The target is 7,8-dihydroneopterin aldolase from Alphaproteobacteria.

Target sequence: MSDRIFLSNLCLYGFHGVMPEEKRLGQRFYIDLSCELDLAPAGQSDDYTRTVCYDALCQLAQEISDNGPFDLIETLGERIAQGILDRFALIRAVRVTVRKPSAPIRATLDHAGIEIRRQR

Starting minibinder sequence: MKKLSAEEILEVIEAAMKKYQNNESLEDIIEKVGVKNFKDLVQFLIDQIKKVSEEDRELMDFYESVLKEADEDDDKLYFFQLKQLRDSVKEILR

Computed backbone of the complex, before any changes:
């Protein structure tokens, strides 16, 4: 089991989706990130340069969402995962969850979503 | 005009969503709230959310602008907006 940095329930407002309602009105998307890296160097040295800043992870996810919209949340998740691996050399793997509580389906549910894992 | 709490707003939203999902008429909810149709129900809920959340006013103004341009029978749009309003109210209640 690897050490990880994680974010829970990061809220991004975006216009992702295939449905006209989604493109017209947008909706909230909630992102979880779980980033695998070795945290011992930072923890043993108290050196912030040996870890990854959560604020930087949030900013990257926001940037990628703003570069949309995308038709699929699979694409949003993929771009976030790849962006994290490209920008943060210390991160060996990342798990991305994207949830859409307002998914335009007739059923009433708390949310629909995807979860992917990508590694170097 | 009666002011609803965030909890009461959520109850109205969820009741309307349940009826729509089950192909049931929203007429009882519409009459109880004192509006004329589904579109006006959504407008009423937007107005109520503005009263309980300053942070959501700008978003509610945007939703209202889209609602004003919608046809009176665009029920798919109104249902989607109910989901958006539910999400906003759940955030208020967290």
């Amino acid at each position: 089991m690897s050490d990880r940095i994680f974010l829970s329930n990061l809220c991004l407002y975006g216009f992702h989706g295939v449905m006209p309602e989604e493109k017209r009105l947008g909706q909230r998307f909630y992102i979880d990130l779980s980033c695998e890296l070795d945290l011992a160097p930072a923890g043993q040295s108290d050196d912030y340069t040996r870890t990854v800043c959560y604020d930087a992870l949030c900013q990257l996810a926001q940037e990628i969402s703003d570069n949309g919209p995308f038709d699929l949340i699979e694409t949003l998740g993929e771009r976030i995962a790849q962006g994290i691996l490209d920008r943060f050399a210390l991160i060996r793997a990342v798990r991305v969850t994207v949830r859409k509580p307002s998914a335009p389906i007739r059923a009433t549910l708390d949310h629909a979503g995807i979860e992917i894992r990508r590694q170097r | 005009m009666k002011k609803l709490s965030a909890e009461e707003i959520l109850e109205v939203i969820e009741a309307a969503m349940k009826k729509y999902q089950n192909n049931e008429s929203l007429e009882d909810i519409i009459e109880k709230v004192g509006v004329k149709n589904f579109k006006d129900l959504v407008q009423f809920l937007i107005d109520q959310i503005k009263k309980v959340s300053e942070e959501d006013r700008e978003l509610m103004d945007f939703y209202e602008s889209v609602l004003k341009e919608a046809d009176e029978d665009d029920d798919k749009l109104y249902f989607f907006q109910l989901k958006q309003l539910r999400d906003s109210v759940k955030e208020i209640l967290r």

All structures and binding effects described here are computed predictions, not laboratory measurements.

Step 1 is F80L, in the binder's helix 5, and it is predicted to weaken binding. The original phenylalanine lies against the target's E21, E22, L25, Q27, S102 and P104. The leucine variant cannot be placed reliably, so there are no new contacts to explain the result. The starting design remains the parent sequence, the one on which the next swap is made.

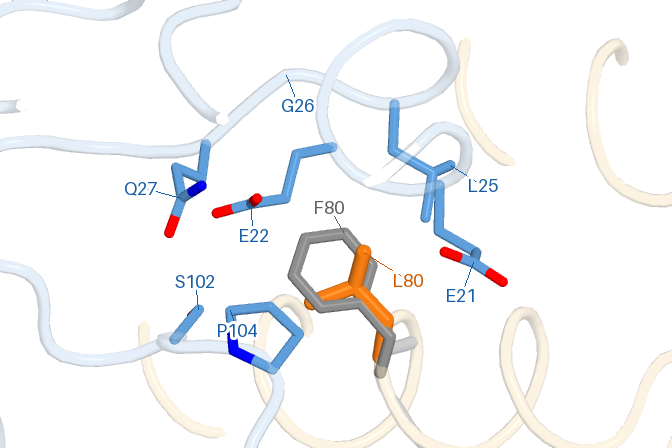
F80L beside target E21, E22, L25, Q27, S102 and P104, with the old side chain in gray, the new one in orange and target residues in blue. Each close-up shows one of several predicted models, with close polar atoms joined by dashes; the text counts only contacts that most of the models share.

Step 2 makes the neighboring swap F79Y, which ranks higher than the parent sequence. Either ring rests against target R106, but tyrosine also forms a hydrogen bond to the backbone of target I105. Adding a hydroxyl while preserving the ring probably suits this loop. Elsewhere, binder Q21 gains contacts with target R106 and A107, while binder R86 loses its bond to the backbone of target P101. F79Y is carried forward.

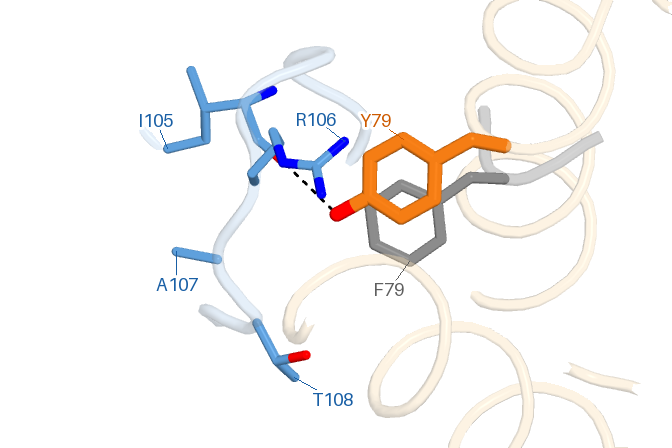
F79Y alongside target I105, R106, A107 and T108.

In step 3, F80L is made with Y79 in place, and the design ranks lower. Leucine still touches target E21, E22, L25 and S102, but no longer reaches Q27 or P104. The smaller side chain seems to cover this patch less well in this background, and a new hydrogen bond from binder D87 to target Y30 does not make up the difference. F80 stays.

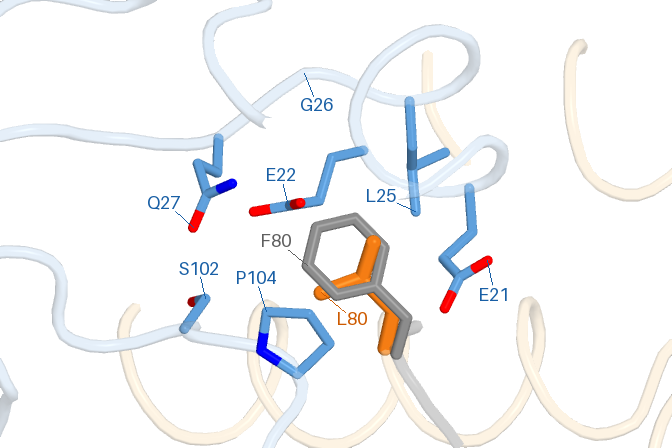
F80L among target E21, E22, L25, Q27, S102 and P104.

Step 4, F80D, is predicted to weaken binding greatly. The variant's position on the target is too uncertain for its contacts to be read. Chemistry suggests a reason, though: aspartate removes the ring that covered target L25 and P104 and could bring a negative charge close to target E21 and E22. The swap is dropped.

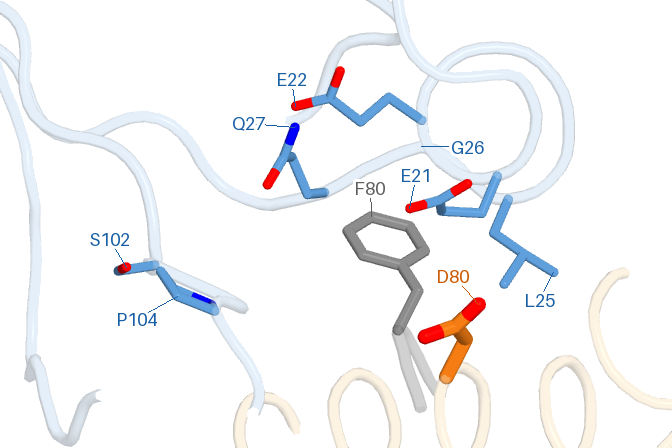
F80D with target E21, E22, L25, Q27, S102 and P104.

Step 5 moves to the binder's helix 4 with E69D, and the ranking hardly changes. Both acids only graze target R24, so shortening the side chain probably matters little. Some contacts shift elsewhere, with binder Q84 meeting target Q27 and binder M17 leaving target T108. The parent sequence keeps E69.

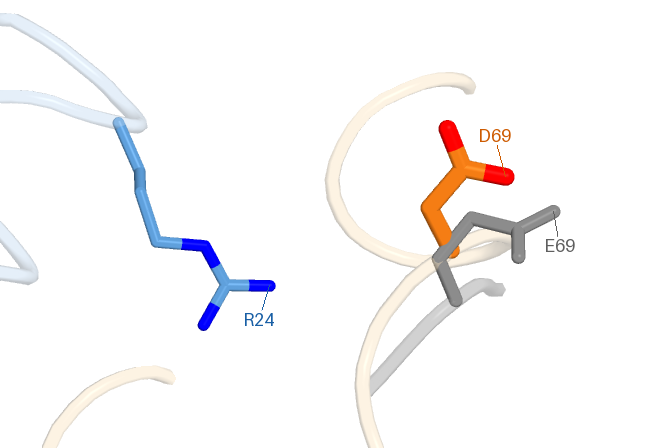
E69D near target R24.

With R86Y in helix 5, step 6 ranks lower. The binder's arginine donates a hydrogen bond to the backbone of target L109, whereas tyrosine leans on target T108 instead. Binder Q21 also loses hydrogen bonds to target R106 and A107. The ring's packing appears to be a poor trade for these polar links to the loop, and R86 is retained.

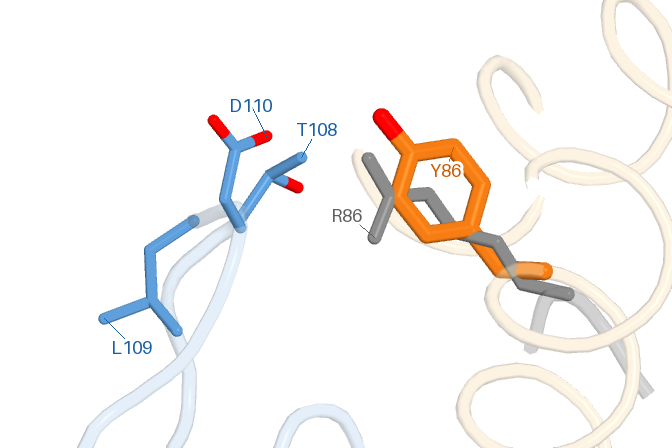
R86Y next to target T108, L109 and D110.

Step 7 is D87V, one position along, and it is predicted to strengthen binding. Aspartate forms a salt bridge with target R28 and touches target P101. Valine gives up the charge pairing and sits against both residues. A plausible reading is that the proline ring and the arginine's hydrocarbon stem favor a nonpolar neighbor, which avoids the cost of stripping water from a charge. D87V joins F79Y in the parent sequence.

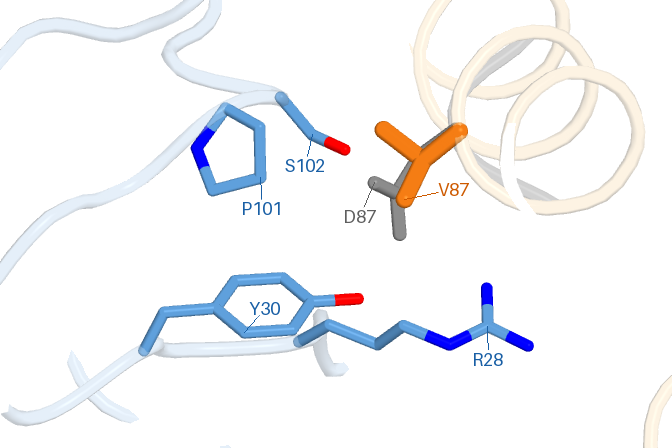
D87V beside target R28, Y30, P101 and S102.

F62I, the swap in step 8, ranks lower. From helix 4, the binder's phenylalanine reaches a hydrophobic patch formed by target F15 and L25. Isoleucine makes no lasting contact with the target, and binder L77 also loses touch with target E21. Being hydrophobic is apparently not enough here without the ring's reach, so F62 stays.

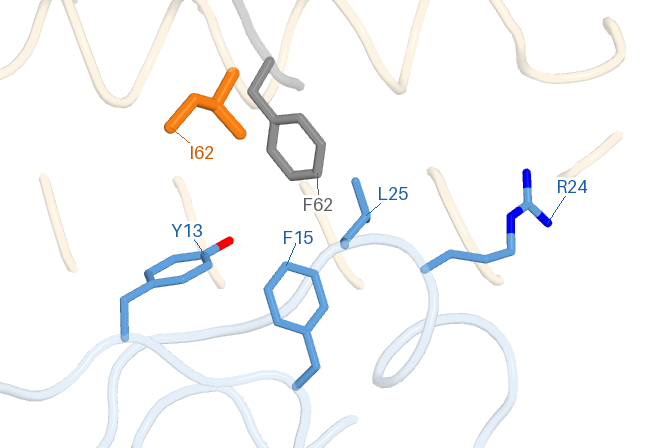
F62I with target Y13, F15, R24 and L25.

Step 9 tries F80H, which is predicted to weaken binding. Histidine keeps most of phenylalanine's neighbors and adds hydrogen bonds to the backbone of target G26 and S102. However, it loses target P104, and binder Y79 stops packing against target I105. The new bonds may not repay the cost of burying a more polar ring. The parent sequence is unchanged.

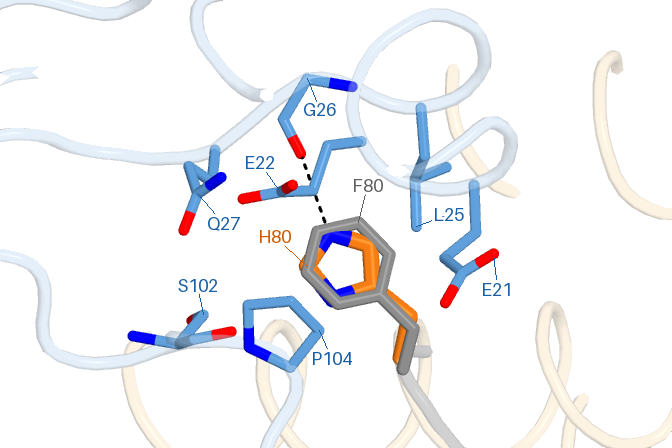
F80H among target E21, E22, L25, G26, Q27, S102 and P104.

In step 10, Q84N shortens a side chain on helix 5, and the design ranks higher. Glutamine touches target L25 and bonds to the backbone of target G26. Asparagine keeps that bond, trades L25 for target Q27 and adds a hydrogen bond to target S102. The shorter amide seems well placed to bridge these separate stretches of the target.

Changes nearby may contribute too. Binder K83 settles against target A103 and P104, and binder Y63 against target L25, although binder Y79 and V87 lose their packing with target I105 and R28, respectively. The parent sequence now carries F79Y+Q84N+D87V.

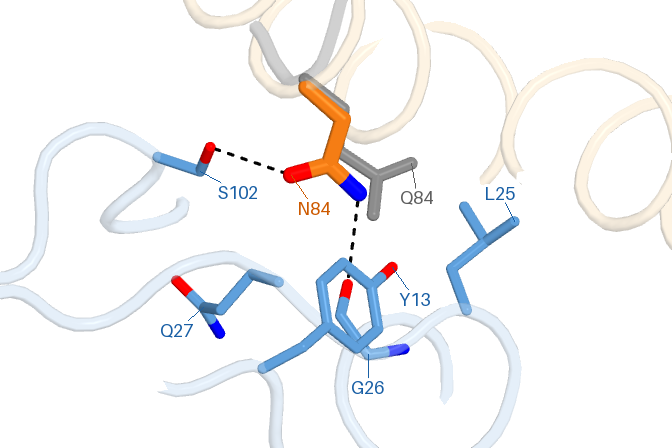
Q84N alongside target Y13, L25, G26, Q27 and S102.

Step 11, E69N, leaves predicted binding about the same. Like the glutamate it replaces, asparagine scarcely reaches target R24. Neither shortening this side chain nor removing its charge has a clear effect, which suggests a position on the fringe of the interface. The swap is not kept.

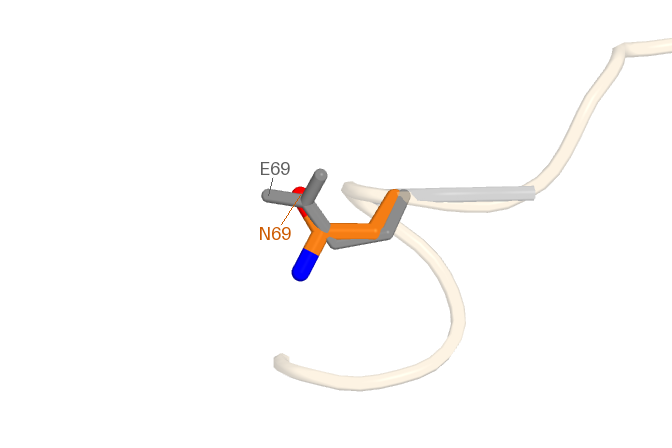
E69N on the binder, with no target residue close enough to be drawn.

Step 12 puts S88D into helix 5 and ranks level with the parent sequence. Serine's hydrogen bond to target R28 becomes a salt bridge. Meanwhile, binder E91 gains packing against target Y30, and binder Y63 loses its hydrogen bond to target Y13. These changes may cancel, or the charge pair may simply be worth no more than the neutral bond. S88 remains.

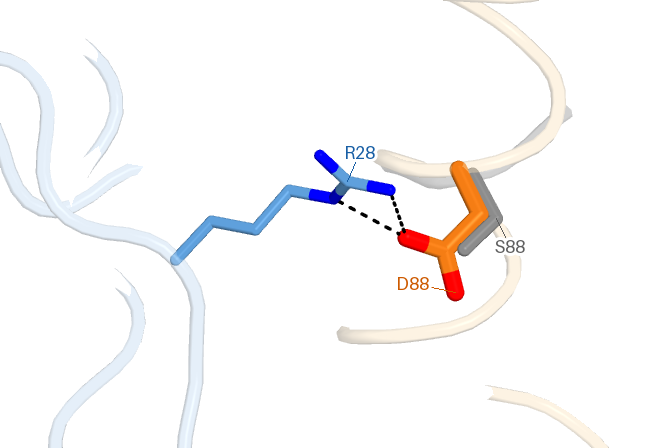
S88D next to target R28.

For step 13, the swap is Y63E in helix 4, and predicted binding is essentially unchanged. Tyrosine bonds to target Y13 and lies against both Y13 and L25, while glutamate retains only the L25 contact. The contacts do not explain why that loss is tolerated. The parent sequence keeps Y63.

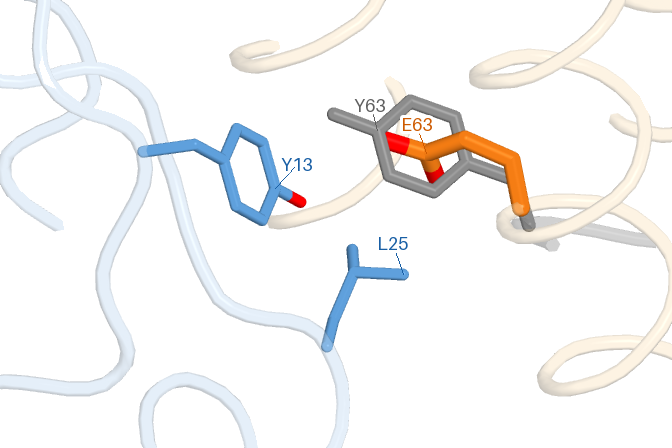
Y63E beside target Y13 and L25.

Step 14 makes Q21E in the binder's helix 1, with no clear change in rank. Both side chains rest on target R106 and A107 and form a hydrogen bond with T108. Glutamate loses backbone-mediated bonds with R106 and A107 but gains one with T108, while binder Y20 and Y79 add bonds to the same target loop. The network seems to rearrange at little net cost, and Q21 stays.

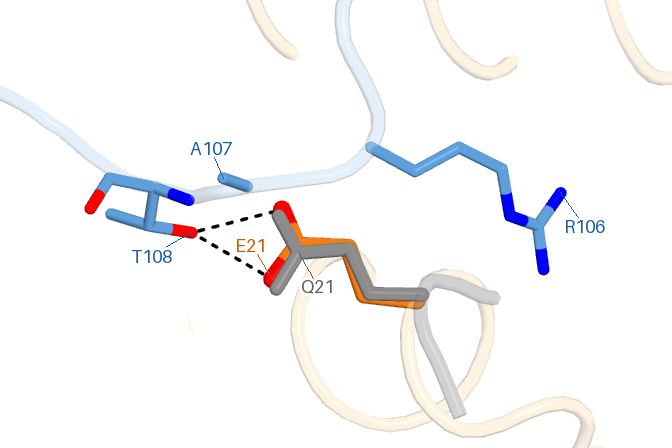
Q21E with target R106, A107 and T108.

Step 15 applies F80L to the F79Y+Q84N+D87V parent sequence, and it ranks about the same. Leucine holds on to target E21, E22, L25 and S102 but loses G26, Q27 and P104. Binder K83 also lets go of target P104, while binder K76 picks up target E21.

The same swap ranks lower in steps 1 and 3, so its cost appears to depend on the surrounding sequence. Binder N84, which also contacts target G26 and Q27, might cushion the loss, but no variant isolates that effect. F80 is retained.

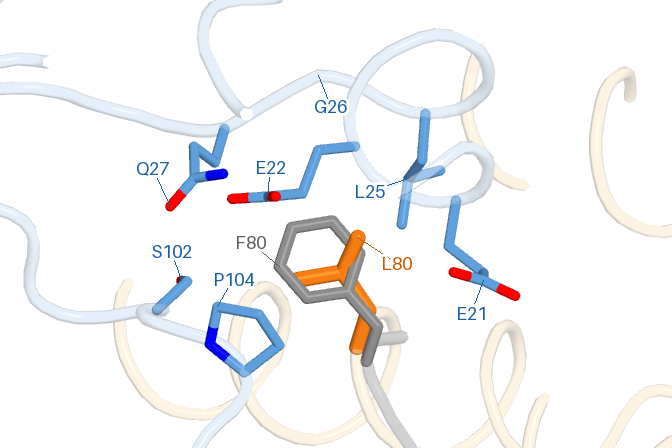
F80L among target E21, E22, L25, G26, Q27, S102 and P104.

In step 16, L77Q on helix 5 makes little difference to predicted binding. Leucine touches target E21 and L25, whereas glutamine keeps L25 and forms a hydrogen bond with target R24. Binder F80 and K83 both lose target P104, and binder V87 regains target R28. The gains and losses may roughly balance, and the swap is not carried forward.

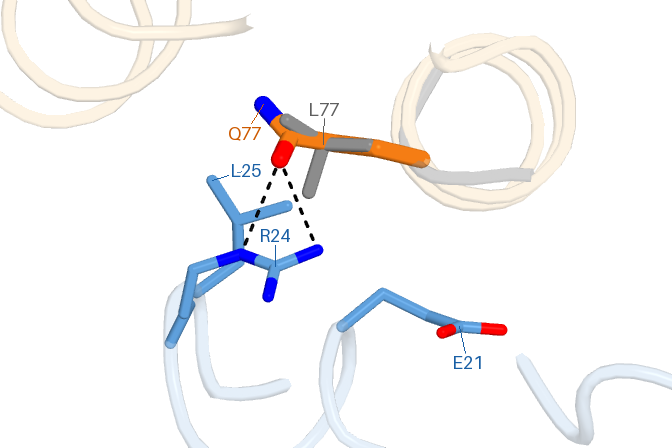
L77Q near target E21, R24 and L25.

The best design overall is F79Y+Q84N+D87V. It ranks far higher than the start, and its interface is predicted with confidence.

Final sequence: MKKLSAEEILEVIEAAMKKYQNNESLEDIIEKVGVKNFKDLVQFLIDQIKKVSEEDRELMDFYESVLKEADEDDDKLYYFQLKNLRVSVKEILR

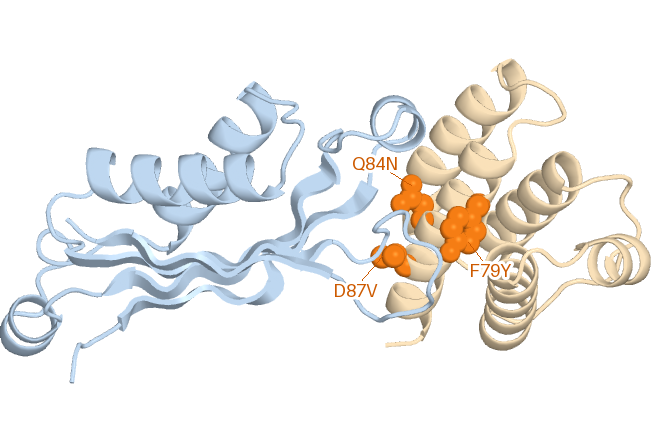
The whole final complex, with the target in pale blue, the binder in pale orange and the side chains of F79Y+Q84N+D87V as orange spheres.

Against this target, the predictions favor a binder whose helix 5 spans both the region around target L25 and the loop running from target P101 to D110. Phenylalanine is the most dependable choice at binder position 80, where leucine matches it only in the final background. On helix 4, binder position 62 also favors phenylalanine, probably for its reach toward target F15 and L25.

Around those rings, the predictions favor well-placed hydrogen bonds: tyrosine at binder position 79 for the backbone of target I105, asparagine at 84 for target G26 and S102, and arginine at 86 for the backbone of target L109. At binder position 87, a small nonpolar valine beside target P101 is preferred to aspartate, and neither salt bridge compared here, from 87 or 88 to target R28, offers a predicted advantage.

Binder positions 21, 63, 69, 77 and 88 tolerate the swaps tried. The choices to avoid, going by the predictions, are isoleucine at 62, tyrosine at 86, and histidine or especially aspartate at 80.